The surface this nanobody covers belongs to a DUF2019 domain-containing protein from Paenibacillus curdlanolyticus. It is mostly helical, with exposed hydrophobic side chains among polar and charged ones. Every structure and binding effect described here is computed, and nothing has been measured.

Target sequence: MNVKTAISKFIEASIKHREGIDQGDSRTANASYKKLYNSYVWLKENNHVSELVILLDHENEGVRCWAARYTLILNKEKAEKVLEELRSSLSHNVSFSAEMTLKEWEDGNLKF

Starting nanobody: DVQLVESGGGSVQAGGSLRLSCAASGKTSSIYDVGWFRQAPGKEREGVAAGRVSSGLFYYADSVKGRFTVSLDNAENTVYLQMNSLKPEDTALYYCAAELDHPYVYLSPDNFDYWGQGTQVTVSS

Folding the sequences together gives this model.
Amino acid sequence: MNVKTAISKFIEASIKHREGIDQGDSRTANASYKKLYNSYVWLKENNHVSELVILLDHENEGVRCWAARYTLILNKEKAEKVLEELRSSLSHNVSFSAEMTLKEWEDGNLKF
Amino acid sequence: DVQLVESGGGSVQAGGSLRLSCAASGKTSSIYDVGWFRQAPGKEREGVAAGRVSSGLFYYADSVKGRFTVSLDNAENTVYLQMNSLKPEDTALYYCAAELDHPYVYLSPDNFDYWGQGTQVTVSS
Repeated sequence: MNVKTAISKFIEASIKHREGIDQGDSRTANASYKKLYNSYVWLKENNHVSELVILLDHENEGVRCWAARYTLILNKEKAEKVLEELRSSLSHNVSFSAEMTLKEWEDGNLKF
Repeated sequence: DVQLVESGGGSVQAGGSLRLSCAASGKTSSIYDVGWFRQAPGKEREGVAAGRVSSGLFYYADSVKGRFTVSLDNAENTVYLQMNSLKPEDTALYYCAAELDHPYVYLSPDNFDYWGQGTQVTVSS
């Protein structure tokens, strides 16, 4: 795997995760989460987590939400701003995920 | 390990209310997420509500949003499900579930390893 492939897989899996949740398709959502997490782990183990920062501007709210979660340590101010914006999402899945992530981050309980 | 025991089920007329309880015992400080699930006759088990213990935030299925509320009593290691405006389609065996690890999808039964025996809720027309 390389950085380009890991980012591409992260994006694709983040989109499919949101779609799975929105459609009540837990099988797709669970499989997609495993894929996006594996891409994050590869980026972390290879010192490329910062490559996710550009995804904070991605058009898809699911991609922005996951990228913000994983970049909070690296780019706190921008990641927090993205999560605050996503709390207003019309997607209940996205708004709930953003609220949960912010609360855990602020409380010191967020796990990666 | 964690043990879960549900109670508070029963029969009620449509429009009525019930409160279910889930008492947790064992390694309760290790519980990360909790949820309520239900299974109607001839149907698959479905998620009702689930959330993170540390946050107190709960995600609800669309079919129960606004009618059902989850609350926690950490001192009693108990999770509650307040069910208001009950409908016949809410008739089901209700399960409490717990997970000690990161959840992937909140309303998926596959993401919860620990389950109670269930308590029956019957809503008549």

Numbering is sequential along each chain. Initially, the binder's CDR2 lies over target Phe96, Met100 and Lys103, with a salt bridge from binder Arg52 to target Glu104. CDR3 reaches target Ile21, Asn30 and Phe96, while CDR1 touches target Lys111. All substitutions are in the binder, and each variant is compared with the baseline, the best design so far.

## Leucine at 106

What does Tyr106Leu do in CDR3?

Result: Predicted affinity is essentially unchanged, so the baseline stays. Tyrosine rests on target Phe96, whereas leucine meets target Ile21 and Ser26, and binder Tyr59 picks up target Asn93. These changes may roughly cancel.

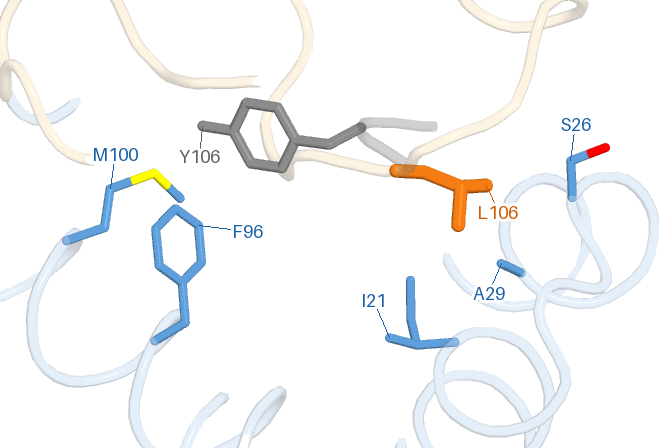
Tyr106Leu near target Ile21, Ser26 and Phe96, with the old side chain gray, the new one orange and target residues blue. Here and below, any dashes link polar atoms that lie close in one sampled model; the text counts only contacts that most of the models share.

## Positions 55 and 106

How does Ser55Trp + Tyr106Phe fare?

Result: Predicted affinity falls sharply. Ser55 in CDR2 lies against target Lys103, and Tyr106 against target Phe96, but the variant cannot be placed reliably. Tryptophan may crowd the serine's site, though its effect is not isolated.

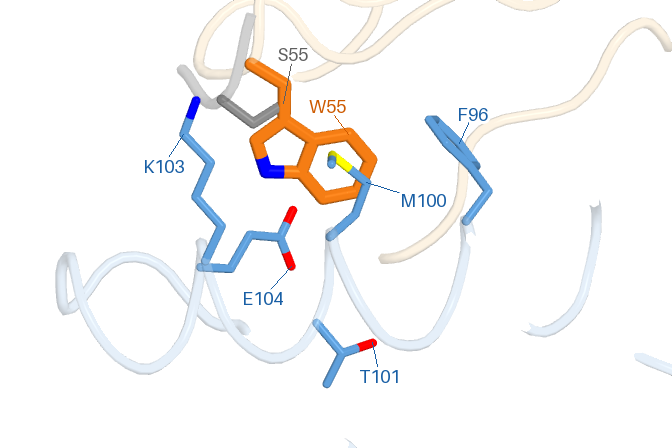
Ser55Trp beside target Met100, Lys103 and Glu104.

## Along CDR2

What follows from Ser54His + Ser55Met + Leu57Tyr?

Result: The combination is expected to hurt. Ser54 grazes target Glu104 and Asn109, Ser55 meets target Lys103, and Leu57 covers target Phe96, Glu99, Met100 and Lys103. All three grow, perhaps too much, and no dependable binding position emerges.

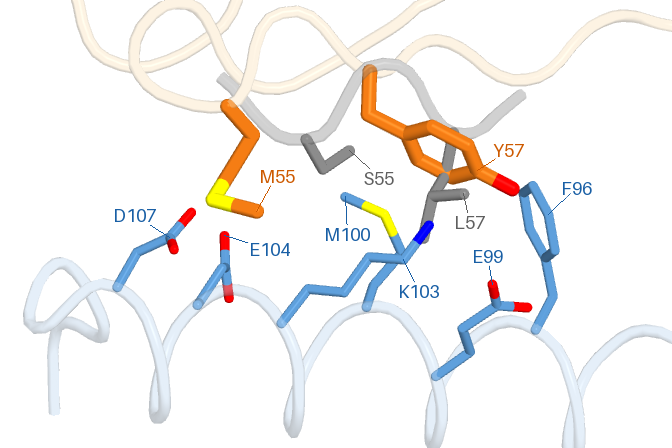
Leu57Tyr and Ser55Met near target Phe96, Met100 and Lys103.

## Threonine at 106

What about Tyr106Thr?

Result: It is expected to enhance affinity and joins the baseline. Threonine gives up target Phe96 and finds no steady partner. Nearby, however, binder Tyr104 gains packing on target Ala29 and a hydrogen bond to the backbone of target Asn30. The smaller residue may let CDR3 settle more closely.

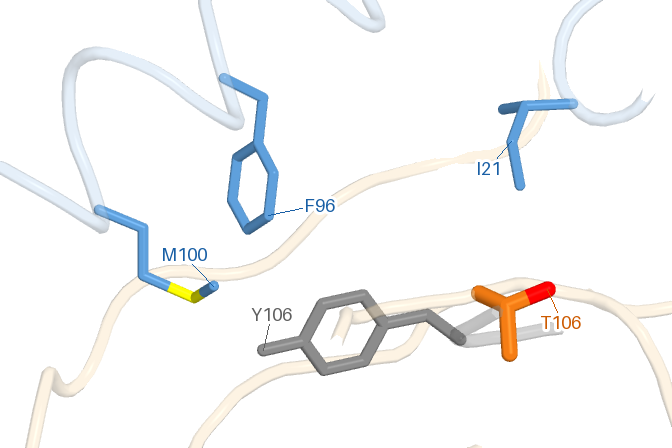
Tyr106Thr with target Ile21, Phe96 and Met100.

## Glutamine at 104

What happens in CDR3 with Tyr104Gln?

Result: Predicted affinity falls steeply. Tyrosine packs against target His17, Ile21, Ala29 and Tyr33 and hydrogen bonds to Asn30. Glutamine keeps only His17, adding Trp66 and a hydrogen bond to Ser97. A flexible amide probably replaces the ring's broad packing surface poorly.

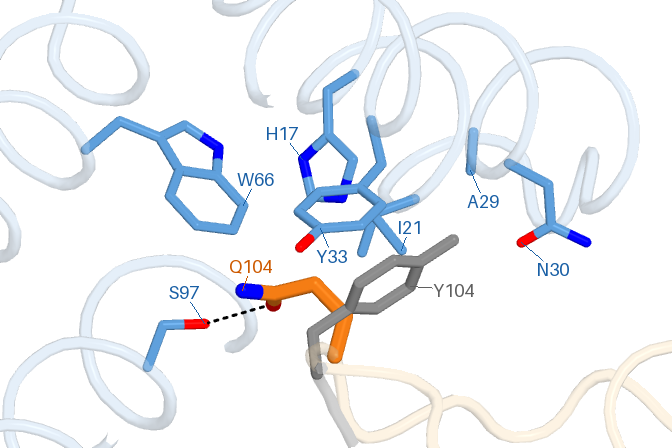
Tyr104Gln among target His17, Ile21, Tyr33, Trp66 and Ser97.

## Positions 57, 103 and 104

How does Leu57Met + Pro103Gly + Tyr104Trp compare?

Result: It is expected to reduce affinity. The binder shifts, and Trp104 reaches a different patch that includes target Cys65, Trp66 and Val94. Met57 loses target Lys103, Gly103 loosens proline's contact with target Tyr33, and binder His102 loses its hydrogen bond to target Asn30. Binder Arg52 also nears the like-charged target Arg69. These costs may outweigh the gains, which include a hydrogen bond from binder Ser54 to target Glu104.

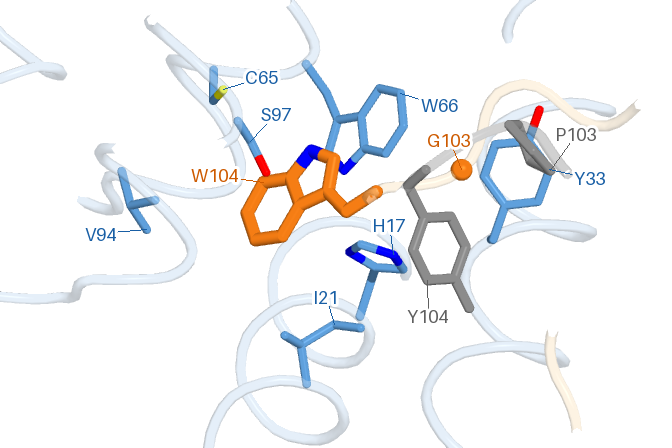
Tyr104Trp and Pro103Gly near target His17, Tyr33, Trp66 and Val94.

## Across the three loops

What comes of Tyr32Ala + Leu57Phe + Asp110Leu?

Result: This variant is expected to hurt badly, and its placement is uncertain. Alanine removes the CDR1 ring that touches target Lys111, phenylalanine adds bulk over target Phe96 and Met100, and leucine cannot reproduce aspartate's hydrogen bond to target Ser26. Any of these could contribute.

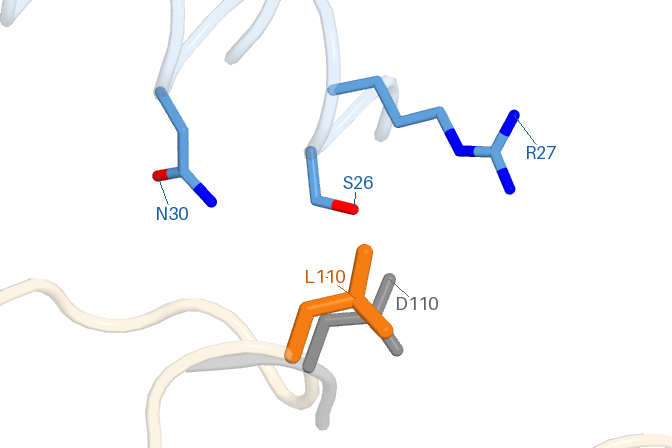
Asp110Leu overlaid on the baseline pose, beside target Ser26, Arg27 and Asn30.

## Positions 58 and 104

What does Phe58Val + Tyr104Arg do?

Result: Predicted affinity falls a long way, with no credible docking. Phe58 only brushes target Phe96, so suspicion leans toward arginine, which brings charge to the partly hydrophobic site around target Ile21 and Tyr33. The pair leaves that unproven.

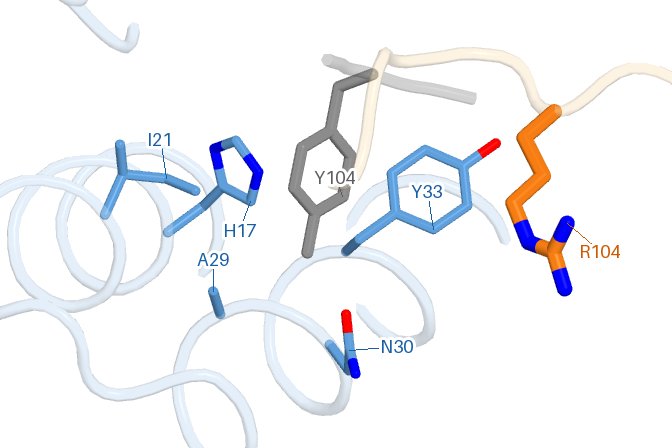
Tyr104Arg overlaid on the baseline pose, near target His17, Ile21 and Tyr33.

## Positions 32, 58 and 104

Where does Tyr32Asp + Phe58His + Tyr104Leu lead?

Result: It is expected to reduce affinity greatly. The original rings meet target Lys111, Phe96 and the Ile21 patch, respectively, and the new contacts cannot be trusted. Leucine is hydrophobic, but lacks tyrosine's flat face and its hydroxyl for bonding to target Asn30, which may be part of the cost.

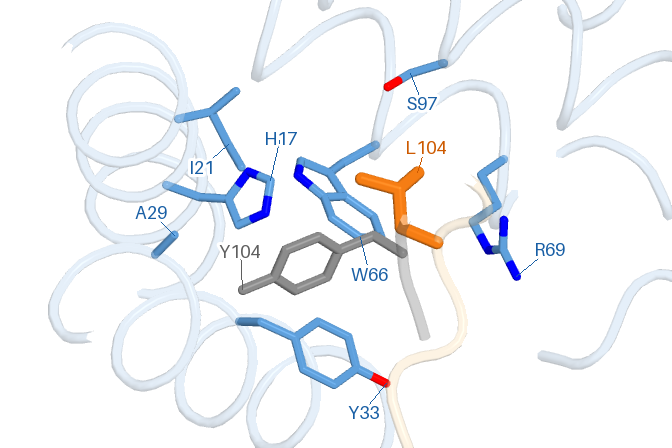
Tyr104Leu among target His17, Ile21, Tyr33 and Trp66.

## Positions 57, 59 and 104

And Leu57Ile + Tyr59Lys + Tyr104Arg?

Result: Predicted affinity falls heavily, and the binder finds no convincing orientation. Isoleucine changes the branching over target Phe96, lysine replaces a ring lying on target His92, Asn93 and Phe96, and arginine replaces the ring against target Ile21. Trading aromatic packing for flexible, charged chains is a plausible cause.

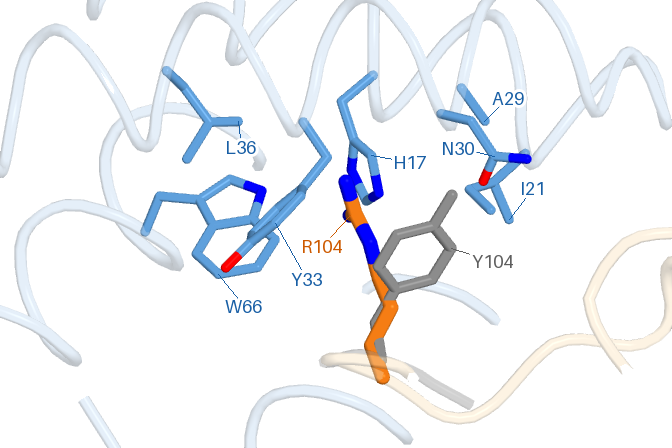
Tyr104Arg overlaid on the baseline pose, with target Ile21, Asn30, Tyr33 and Trp66.

## Positions 52, 55 and 105

What is the effect of Arg52Tyr + Ser55Arg + Val105Met?

Result: The set is expected to hurt severely. Tyrosine cannot form Arg52's salt bridge to target Glu104, Arg55 brings positive charge near target Lys103, and methionine lengthens a compact side chain seated on target Phe96 and Met100. Without a reliable model of the complex, these remain possible explanations.

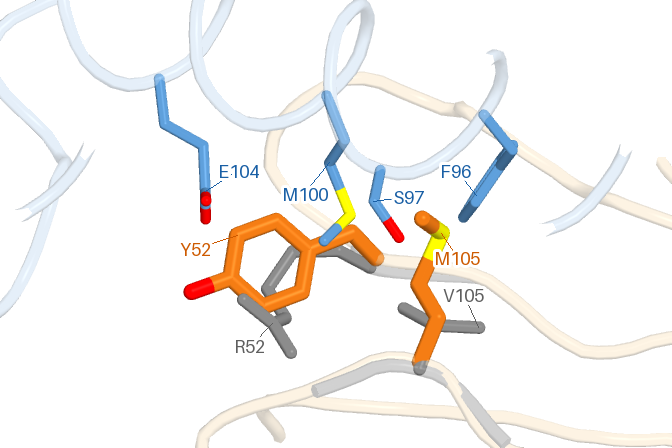
Arg52Tyr and Val105Met overlaid on the baseline pose, near target Phe96, Met100 and Glu104.

## Positions 57, 104 and 108

How does Leu57Met + Tyr104Trp + Ser108Ala fare?

Result: Predicted affinity rises, and all three are carried forward. Met57 preserves leucine's contacts. Trp104 gives up the hydrogen bonds to target Asn30 but keeps tyrosine's packing and adds target Trp66, while Ala108 loses serine's hydrogen bond to target Ser26. The larger ring may repay those losses. The earlier variant with Met57 and Trp104 had Pro103Gly instead of Ser108Ala, so context evidently matters.

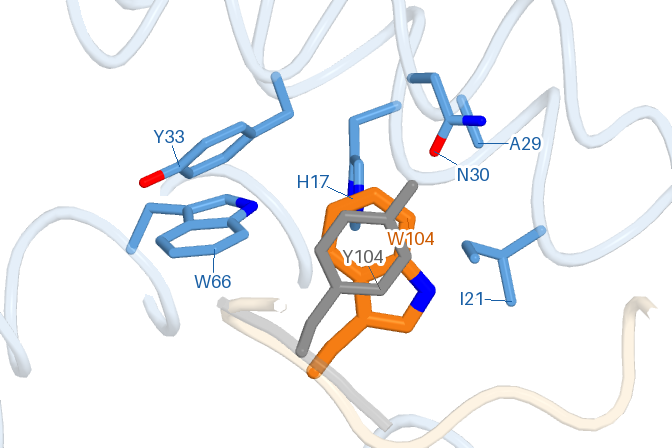
Tyr104Trp among target His17, Ile21, Ala29, Tyr33 and Trp66.

## Positions 99, 102 and 103

What does CDR3 make of Glu99Arg + His102Ser + Pro103Gly?

Result: The trio is expected to help and enters the baseline. Arg99 skims target Asn30, where glutamate had no steady contact. Ser102 hydrogen bonds to target Tyr33, whereas histidine bonded to Asn30. Gly103 only grazes proline's partners, target Tyr33 and Trp66, and binder Trp104 leaves target Ala29 and Tyr33.

In CDR2, Ser54 gains hydrogen bonds to target Glu104 and Asn109, although Ser55 loses target Lys103 and Arg52 approaches target Arg69. A more flexible CDR3 may permit this reseating, but glycine also appeared in a variant predicted to bind less well.

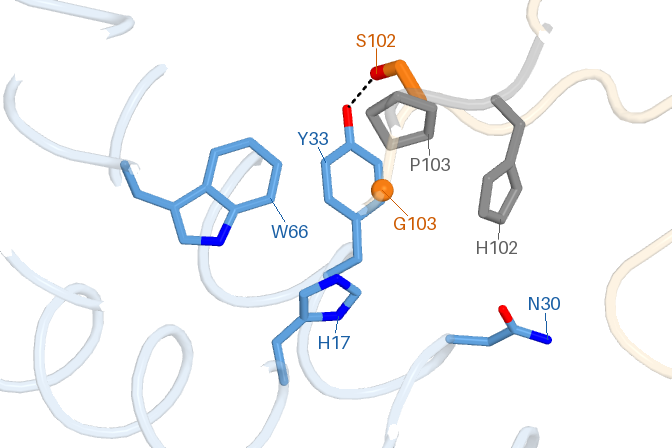
Pro103Gly and His102Ser near target Asn30, Tyr33 and Trp66.

## Positions 59 and 101

What happens with Tyr59Thr + Asp101Leu?

Result: The pair is expected to enhance affinity and is kept. Thr59 retains target Phe96 and turns packing on target His92 into a hydrogen bond. Leu101 touches target Asn30 as well as aspartate's partner, Tyr33, while binder Ser102 loses its bond to that tyrosine. Leucine plausibly suits an aromatic neighbor better than a carboxylate does, though either substitution could supply the gain.

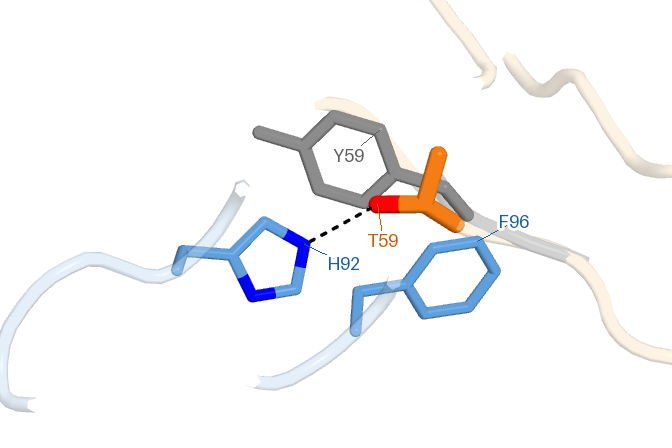
Tyr59Thr beside target His92 and Phe96.

## Positions 54, 55 and 59

What follows from Ser54Tyr + Ser55His + Thr59Ile?

Result: Predicted affinity falls sharply, leaving no trustworthy pose. Rings replace the serines lying close to target Met100, Glu104 and Asn109, and isoleucine lacks threonine's hydroxyl for bonding to target His92. Crowding and lost hydrogen bonds could both matter.

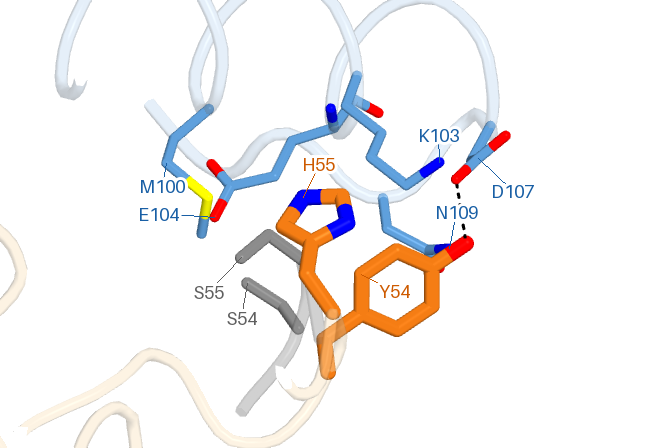
Ser55His and Ser54Tyr near target Met100, Glu104 and Asn109.

## Histidine at 111

What does Asn111His do in CDR3?

Result: It is expected to reduce affinity. Asparagine hydrogen bonds to target Ser26 and Asn30, whereas histidine holds no steady contact and the binder shifts. The compact amide seems to help fix the binder's position.

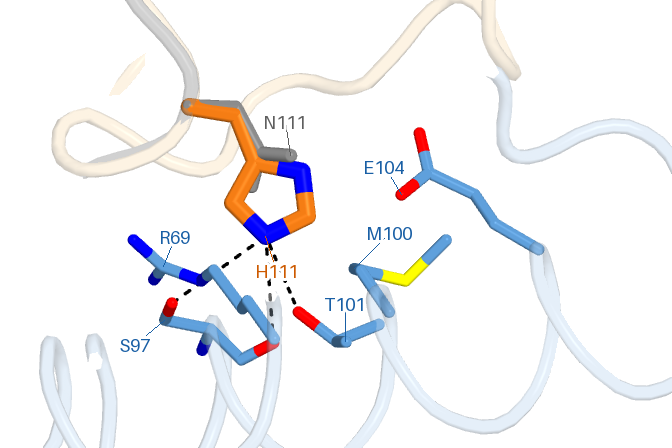
Asn111His, with the old binder overlaid on the new pose, near target Arg69, Met100 and Glu104.

## Positions 101 and 104

What about Leu101Asp + Trp104Tyr?

Result: Predicted affinity falls greatly, and the binding position becomes uncertain. Leu101 covers target Asn30 and Tyr33. Trp104 now packs among target His17, Arg18, Ile21, Gly62, Cys65, Trp66, Asn93, Val94 and Ser97, with a backbone hydrogen bond to His17. The original residues worked in the earlier loop, so the remodelled CDR3 probably depends on one or both replacements.

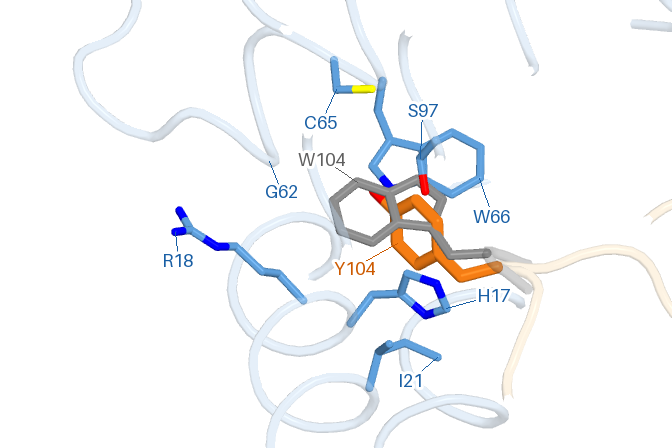
Trp104Tyr overlaid on the baseline pose, among target His17, Ile21, Cys65 and Trp66.

## What this target wants

The best design carries Leu57Met + Tyr59Thr + Glu99Arg + Asp101Leu + His102Ser + Pro103Gly + Tyr104Trp + Tyr106Thr + Ser108Ala. Its interface is modelled confidently, and its predicted affinity is far above the start's.

Final nanobody: DVQLVESGGGSVQAGGSLRLSCAASGKTSSIYDVGWFRQAPGKEREGVAAGRVSSGMFTYADSVKGRFTVSLDNAENTVYLQMNSLKPEDTALYYCAARLLSGWVTLAPDNFDYWGQGTQVTVSS

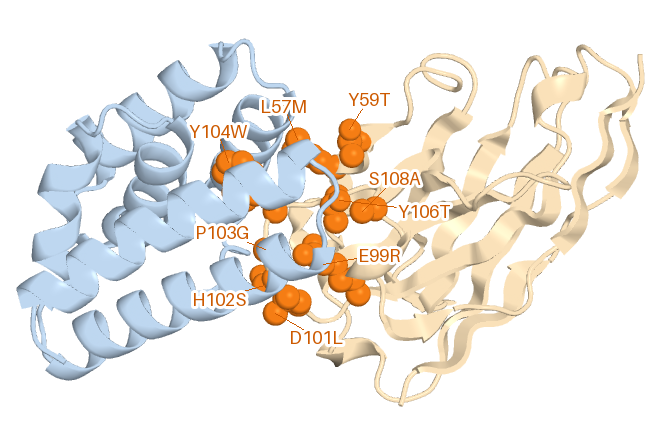
The final complex, with the target pale blue, the binder pale orange and side chains that differ from the start as orange spheres.

In CDR3, the predictions favor a large aromatic at 104, here tryptophan among target His17, Ile21 and Trp66. They favor threonine over tyrosine at 106, and asparagine at 111 for hydrogen bonds to target Ser26 and Asn30. Hydrophobic Leu101 covers target Tyr33, while Val105 and CDR2's Met57 cover target Phe96 and Met100. Elsewhere in CDR2, the favored design uses small hydroxyl-bearing residues: Ser54 and Ser55 by target Glu104, and Thr59 at target His92.

The predictions argue against non-aromatic residues at 104, bulk at 54 and 55, and histidine at 111. Much of this evidence comes from combined substitutions, so these preferences may depend on the surrounding loops.